# Shaping a minibinder for a Thlaspi arvense protein

The starting design is a 77-residue helical minibinder that lies against a reverse transcriptase zinc-binding domain-containing protein from Thlaspi arvense. All structures and binding effects here come from computation, not measurement.

Target sequence, possibly a single domain: MQKDLPADSKGRDCYLWQTGGVSRESFSVSHTWEDIRNAAPSVTWYEAVWFKGHTPKHAFTFWVTNKGRLPLRPRLLKWGIGSSDLCYLCNRYEETREHLFLHCEVSIQITRLLLARLGEPTTVFADWSSFITWMLGPSPFMPKIIKLLATQSTVFYLWKERNARLHDNVSRSANVIFRLVDRSVRDAILARNKTKASFLLSSWFLHKS

Starting binder: NDDDEEEEMFSLLTSALQILELADDDHEDSEKNREMDKIIEEFMKKLKDGDEPSPEDFEKFLKMLQEALADDDDDDD

The predicted pose of the binder on its target:
Amino acid sequence: MQKDLPADSKGRDCYLWQTGGVSRESFSVSHTWEDIRNAAPSVTWYEAVWFKGHTPKHAFTFWVTNKGRLPLRPRLLKWGIGSSDLCYLCNRYEETREHLFLHCEVSIQITRLLLARLGEPTTVFADWSSFITWMLGPSPFMPKIIKLLATQSTVFYLWKERNARLHDNVSRSANVIFRLVDRSVRDAILARNKTKASFLLSSWFLHKS
Amino acid sequence: NDDDEEEEMFSLLTSALQILELADDDHEDSEKNREMDKIIEEFMKKLKDGDEPSPEDFEKFLKMLQEALADDDDDDD
Repeated sequence: MQKDLPADSKGRDCYLWQTGGVSRESFSVSHTWEDIRNAAPSVTWYEAVWFKGHTPKHAFTFWVTNKGRLPLRPRLLKWGIGSSDLCYLCNRYEETREHLFLHCEVSIQITRLLLARLGEPTTVFADWSSFITWMLGPSPFMPKIIKLLATQSTVFYLWKERNARLHDNVSRSANVIFRLVDRSVRDAILARNKTKASFLLSSWFLHKS
Repeated sequence: NDDDEEEEMFSLLTSALQILELADDDHEDSEKNREMDKIIEEFMKKLKDGDEPSPEDFEKFLKMLQEALADDDDDDD
């Protein structure tokens, strides 16, 4: 009879809305986005790329990633380049953006190190939109600039490791890859956040283990 | 037509990404890294306007990155 959300009860409507995690994506898509579908969500990820104090080459790589323009194997294979669409990190699943960065067993190991260092609970992001929403969301245990720097750097070094396995037939452990992320965060603080460097470095080292 | 341009853009992006990875292998905060950062930041100003860069824009960007990577012989002033 009714598929009613109570039309005017803001608290109760917000409750149903917020507790419906299963329908979160369909909620966004099916009813309310006719006017907003255009640019607003895509402009949102620009903040994850163009934040003050970013490392330029990490930001550029992240921009390419958000545009969906990384040279991933399924697209290369479609163009006749290479012989497989399997992820270079794990050799087990198709190399989509979501797999390479979010779901690959190698990437999950590095993401766990990132989340632990940020003081956040371990999670596996369902899709790229959820990942960006998390990245731009609150940072309760680290300064926001550190969350942004470390996350962007993680994407860069996962991409770099993927290419090292492709071109150089070398393979690094998650701890080795994360030390590159750690160094890049420290370098960015010292180069581009100098007035806050003591505070930011102290924060970054607080969760080191 | 558009497939050819998209494939050309993809090739240019791939080359740019490779140059940035090579620059990252040089861990030093060097003149090369500062020059490459400057080139990237100038290119990224165009991206903030929301315009899709043309293949010509990427070709110029790639050429500047290549010159910056190779420019250690001429910059001993």

The binder's first helix runs from target W79 and P71, across F60, to K57 and K160. Its second helix lies over target P56 and W50, while a loop and the third helix reach W63 and F60. Below, substituted residues always belong to the binder, and the partners they contact belong to the target.

## 1. Candidate F10L+L17G

Problem: F10 rests against target L70, P71, R75, L76 and W79, and L17 against F60, T61, V64 and W159. Does F10L+L17G help the binder attach?

Solution: No, it is predicted to attach less well. L10 keeps P71, R75 and W79, but G17 makes no lasting contact. Glycine probably leaves a hydrophobic gap and loosens the helix.

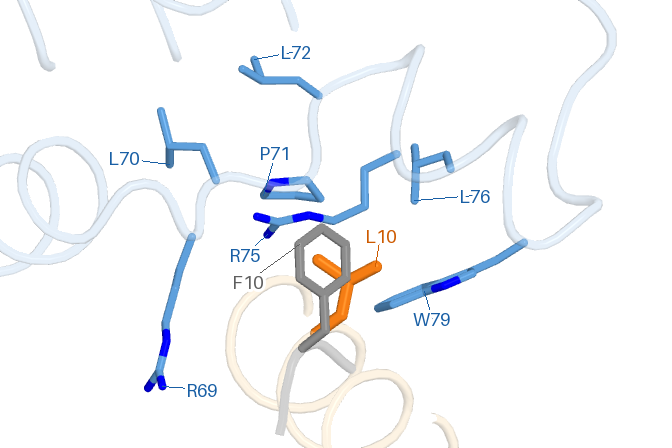
F10L near target P71, R75 and W79, with the old side chain gray, the new one orange and target residues blue. Here and below, any dashes link polar atoms that lie close in one sampled model; a bond that most other predictions lack is treated as absent in the text.

## 2. Candidate E6G+D24N+L47Y

Problem: E6 grazes target R75 and W79, and L47 touches W50 and W63. D24 forms salt bridges with K57 and K160 and hydrogen-bonds to Y157. Will E6G+D24N+L47Y let the binder engage more strongly?

Solution: No, less strongly, by prediction. The binder shifts, and G6, N24 and Y47 only brush W79, K57 and W63, respectively. Losing the charge between the lysines is one plausible cause.

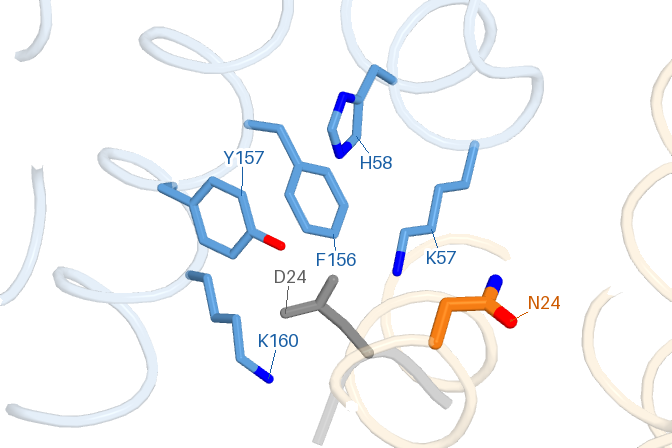
D24N near target K57, Y157 and K160.

## 3. Candidate F10Y+D37K+E41V

Problem: F10 sits by target P71 and W79, while D37 and E41 touch P56 and pair with R192. How would binding shift with F10Y+D37K+E41V?

Solution: It is predicted to weaken greatly, and the binder cannot be placed reliably. Removing both acids and putting a lysine near R192 may be responsible, though the tyrosine could also contribute.

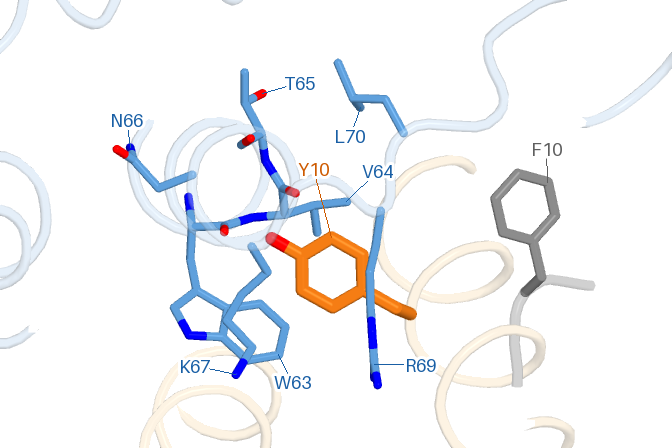
F10Y, with the variant laid onto the earlier pose, near target V64, R69 and L70.

## 4. Candidate F10L+L13K

Problem: F10 covers the target's P71–W79 patch, and L13 touches V64 and R69. What does F10L+L13K do to binding?

Solution: It impairs predicted binding. L10 holds only P71 and W79. K13 trades V64 for W63 and brings a positive charge close to R69, which probably repels it.

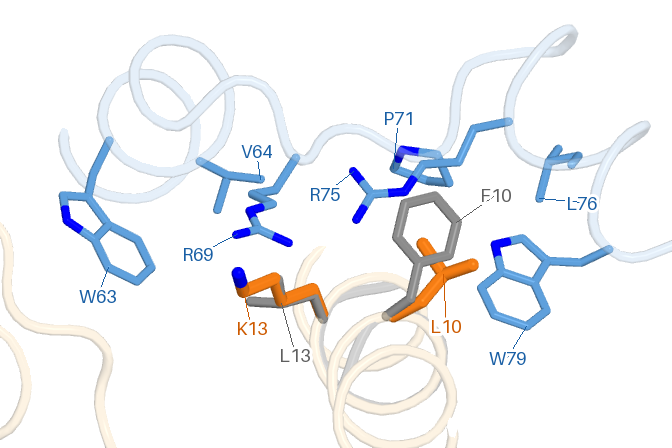
F10L and L13K near target W63, R69, P71 and W79.

## 5. Candidate F10V+L13I+E21H

Problem: F10 lies against target P71 and W79, and L13 against V64 and R69. E21 hydrogen-bonds to W159 and N163. Does the binder attach better after F10V+L13I+E21H?

Solution: Yes, it is predicted to attach better and becomes the current lead. V10 retains P71 and W79, I13 keeps V64 and R69, and H21 nestles among F156, W159, K160 and N163. The histidine ring may suit these aromatic neighbors, but no substitution can be credited alone.

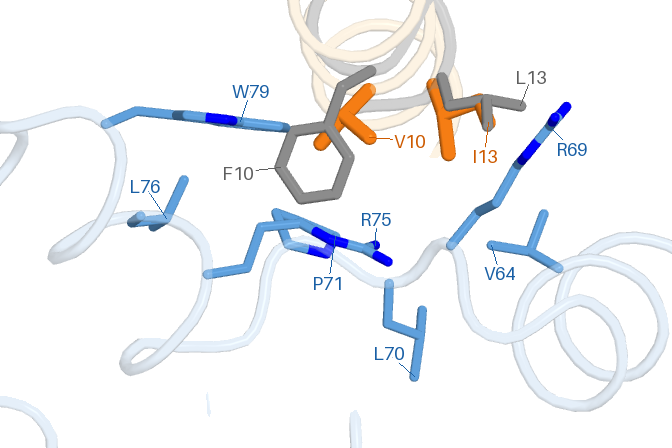
F10V and L13I near target V64, R69, P71 and W79.

## 6. Candidate E6I+L47I+E52I

Problem: In the current lead, E6 touches target W79, L47 touches W50 and W63, and E52 pairs with K67 and R69. Will E6I+L47I+E52I strengthen engagement?

Solution: No, modelled engagement is far weaker. The binder moves: I47 keeps both tryptophans, but I6 only skims R69 and I52 meets W33. The lost salt bridges may have held the loop in place.

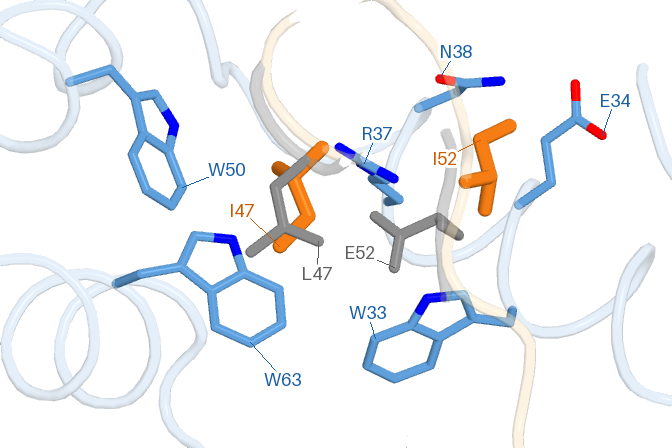
L47I and E52I, with the old binder laid onto the new pose, near target W33, W50 and W63.

## 7. Candidate E7D+V10I

Problem: E7 touches target W79, and V10 touches P71 and W79. How would binding respond to E7D+V10I?

Solution: It is not expected to shift. D7 pairs with R75 and hydrogen-bonds to W79, and I10 adds R69 and R75. These extra contacts bring no evident gain, so the current lead stays.

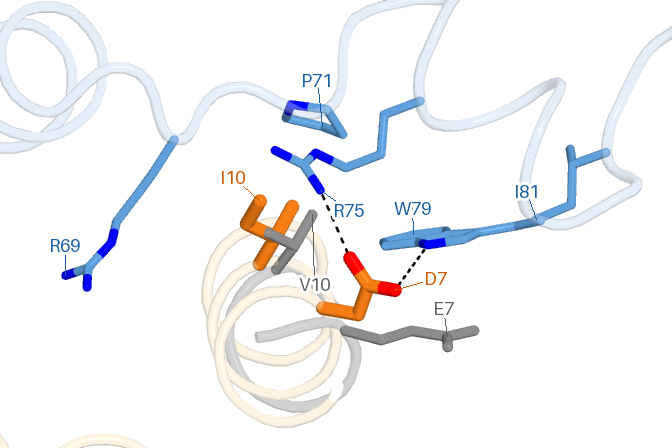
V10I and E7D near target R69, P71, R75 and W79.

## 8. Candidate E6F+L47S+F58L

Problem: E6 touches target W79, L47 touches W50 and W63, and F58 touches F60 and W63. What is the effect of E6F+L47S+F58L?

Solution: It severely impairs predicted binding, and the pose changes. F6 reaches R69, R75 and W79, but S47 loses W50 and L58 has no stable partner. Thinner hydrophobic cover around W50 and W63 is a likely cause.

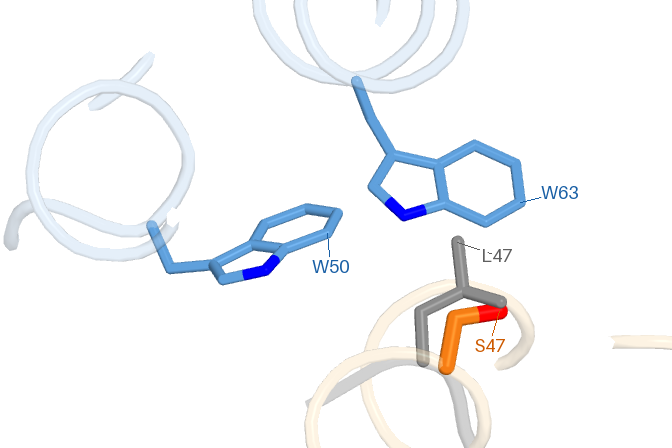
L47S near target W50 and W63.

## 9. Candidate E7Q+M44F

Problem: E7 leans on target W79, and M44 on W50, A59 and F60. Does E7Q+M44F make the binder attach better?

Solution: No, predicted attachment is about as before. Both new residues keep the old partners, suggesting that position 7 needs no charge and position 44 has room for a ring. The current lead stays.

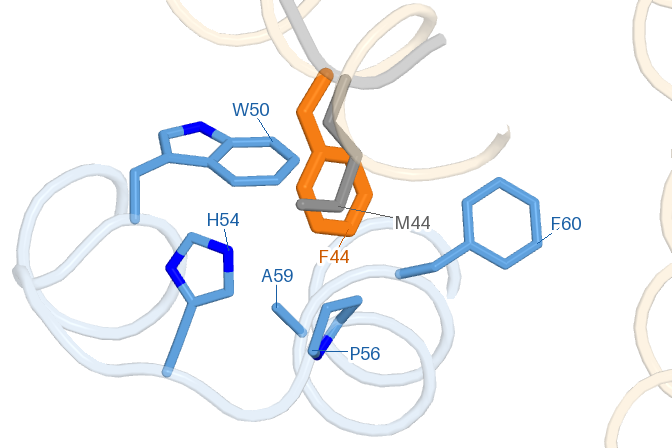
M44F near target W50, A59 and F60.

## 10. Candidate M9I+L47V

Problem: M9 only grazes target R69, and L47 touches W50 and W63. Will M9I+L47V let the binder engage more strongly?

Solution: Yes, more strongly in the model, making this the current lead. V47 keeps both tryptophans. I9 settles against R69, as do binder V10 and E6, the latter forming a salt bridge. Closer packing around this arginine may explain the gain, though neither substitution is tested alone.

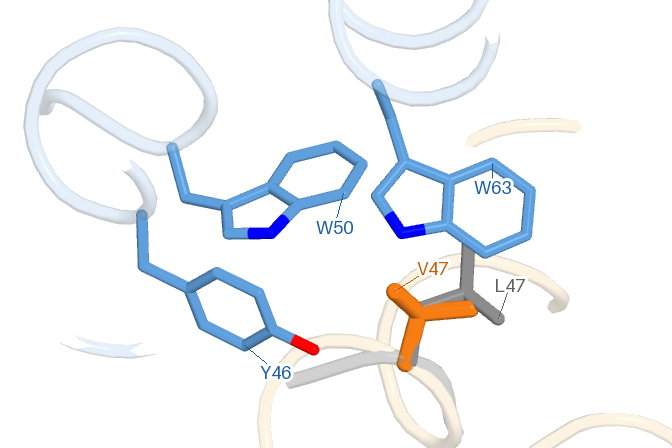
L47V near target Y46, W50 and W63.

## 11. Candidate S11K+D74E

Problem: Neither S11 nor D74 stays in contact with the target. How would binding shift with S11K+D74E?

Solution: It is predicted to hold steady, so the current lead stays. K11 reaches W79, and binder E7 bonds to R75 and W79, while E74 stays clear. Contacts at this edge seem to add little.

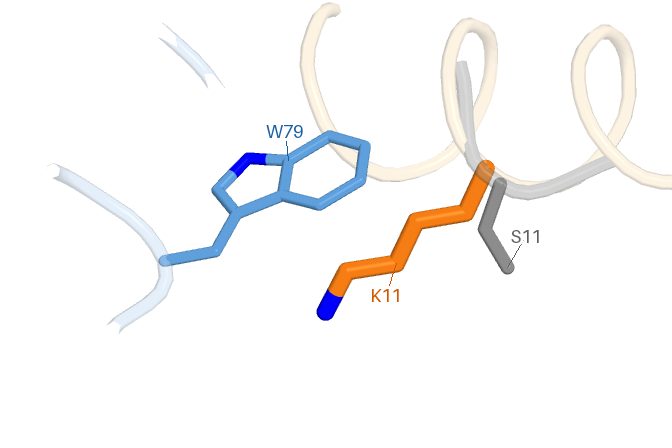
S11K near target W79.

## 12. Candidate S11K+E52D

Problem: S11 has no regular partner, and E52 pairs with target K67 and R69. What does S11K+E52D do to binding?

Solution: It has essentially no predicted effect and is not carried forward. K11 again meets W79, and the shorter D52 pairs only with K67. Keeping an acid here may be enough.

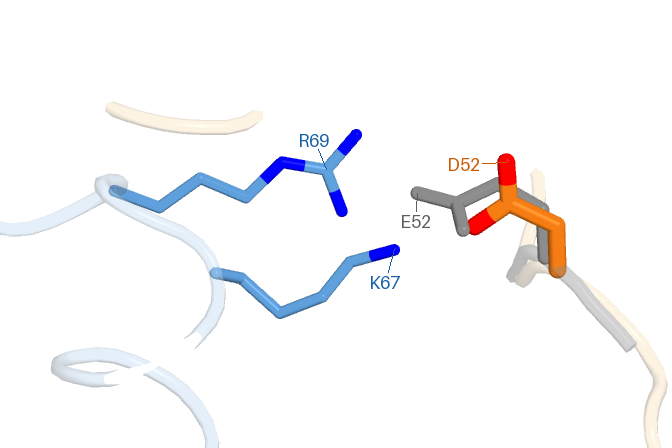
E52D near target K67 and R69.

## 13. Candidate D3E+E7D+L20I

Problem: D3 makes no lasting contact, E7 touches target W79, and L20 touches K57 and F60. Does the binder attach better after D3E+E7D+L20I?

Solution: No, it is predicted to attach about as before, and the current lead stays. E3 remains free, D7 keeps W79, and I20 adds F156. Binder D37 loses its salt bridge with R192, so small gains and losses may cancel.

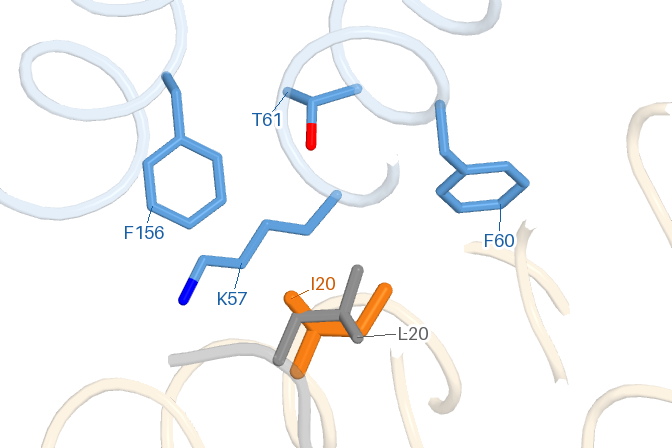
L20I near target K57, F60 and F156.

## 14. Candidate E41F+F43Y

Problem: E41 touches target P56 and pairs with R192, and F43 lies against F60 and W63. Will E41F+F43Y strengthen engagement?

Solution: No, computed engagement is weaker. The binder repositions, F41 meets H54, Y43 loses steady contact, and the first helix loses packing against R69. The missing acid or a hydroxyl at a hydrophobic spot could be responsible.

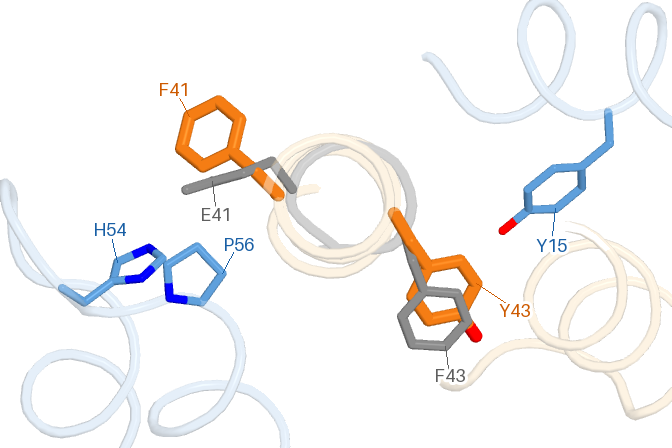
E41F and F43Y, with the old binder laid onto the new pose, near target H54 and P56.

## 15. Candidate D4E+S11K

Problem: D4 and S11 both lack a consistent target partner. How would binding respond to D4E+S11K?

Solution: It is expected to stay much the same, leaving the current lead in place. E4 finds no partner and K11 touches W79, again suggesting a tolerant edge.

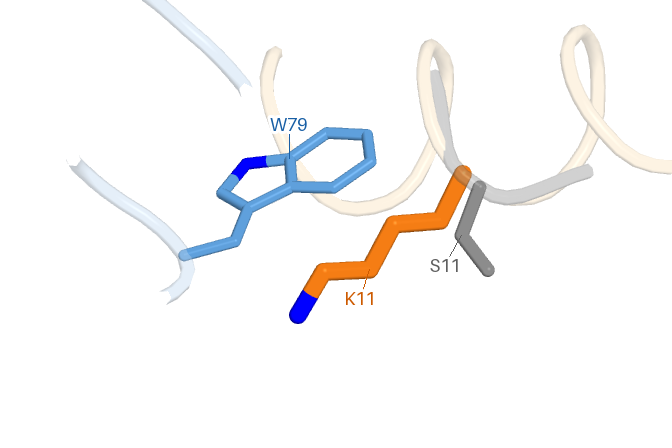
S11K beside target W79.

## 16. Candidate D3E+L17F+E52D

Problem: D3 is free of the target, L17 touches F60, T61 and W159, and E52 pairs with K67 and R69. What is the effect of D3E+L17F+E52D?

Solution: It impairs predicted binding. E3 stays free and D52 keeps both partners. F17 adds V64, L70 and P71, but binder H21 loses F156, W159 and K160. Because D3E and E52D were tolerated in other combinations, the bulky ring is the likeliest cause.

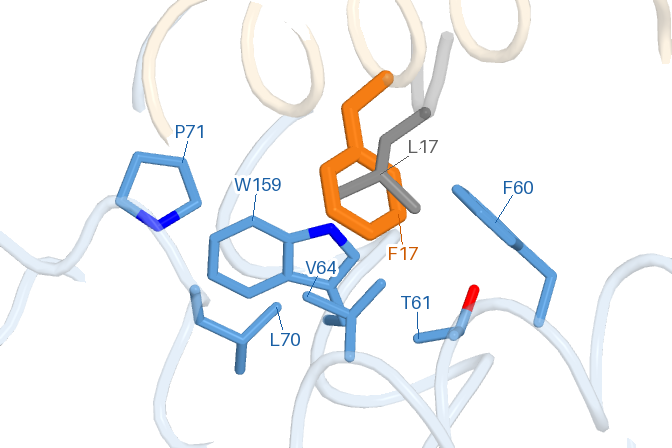
L17F near target F60, V64, P71 and W159.

## What this target favors

The best design overall carries M9I+F10V+L13I+E21H+L47V, from candidates 5 and 10. It is predicted to bind better than the start, with a confidently modelled interface.

Final binder: NDDDEEEEIVSLITSALQILHLADDDHEDSEKNREMDKIIEEFMKKVKDGDEPSPEDFEKFLKMLQEALADDDDDDD

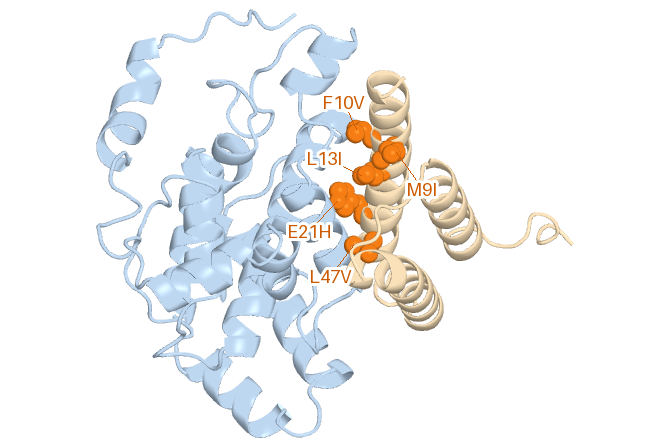
The final complex, with the target pale blue, the binder pale orange and side chains that differ from the start as orange spheres.

The predictions favor a hydrophobic center of well-fitted side chains. Compact branched residues at binder positions 9, 10 and 13 suit target V64, R69 and P71. Leucine at 17 and histidine at 21 fit beside target W159. Binder L20, F43, M44, V47 and F58 cover the target's aromatic W50, F60 and W63.

Around this center, the predictions favor acids facing the target's positive charges: binder D24 for K57 and K160, D37 and E41 for R192, and an acid at 52 for K67. Binder positions 3, 4, 7, 11 and 74 tolerate the substitutions tried.

They argue against removing those acids, putting lysine at 13 or 37, using glycine or phenylalanine at 17, and placing polar groups at 43 or 47. These are inferences from combined substitutions, and added contacts alone do not guarantee better predicted binding.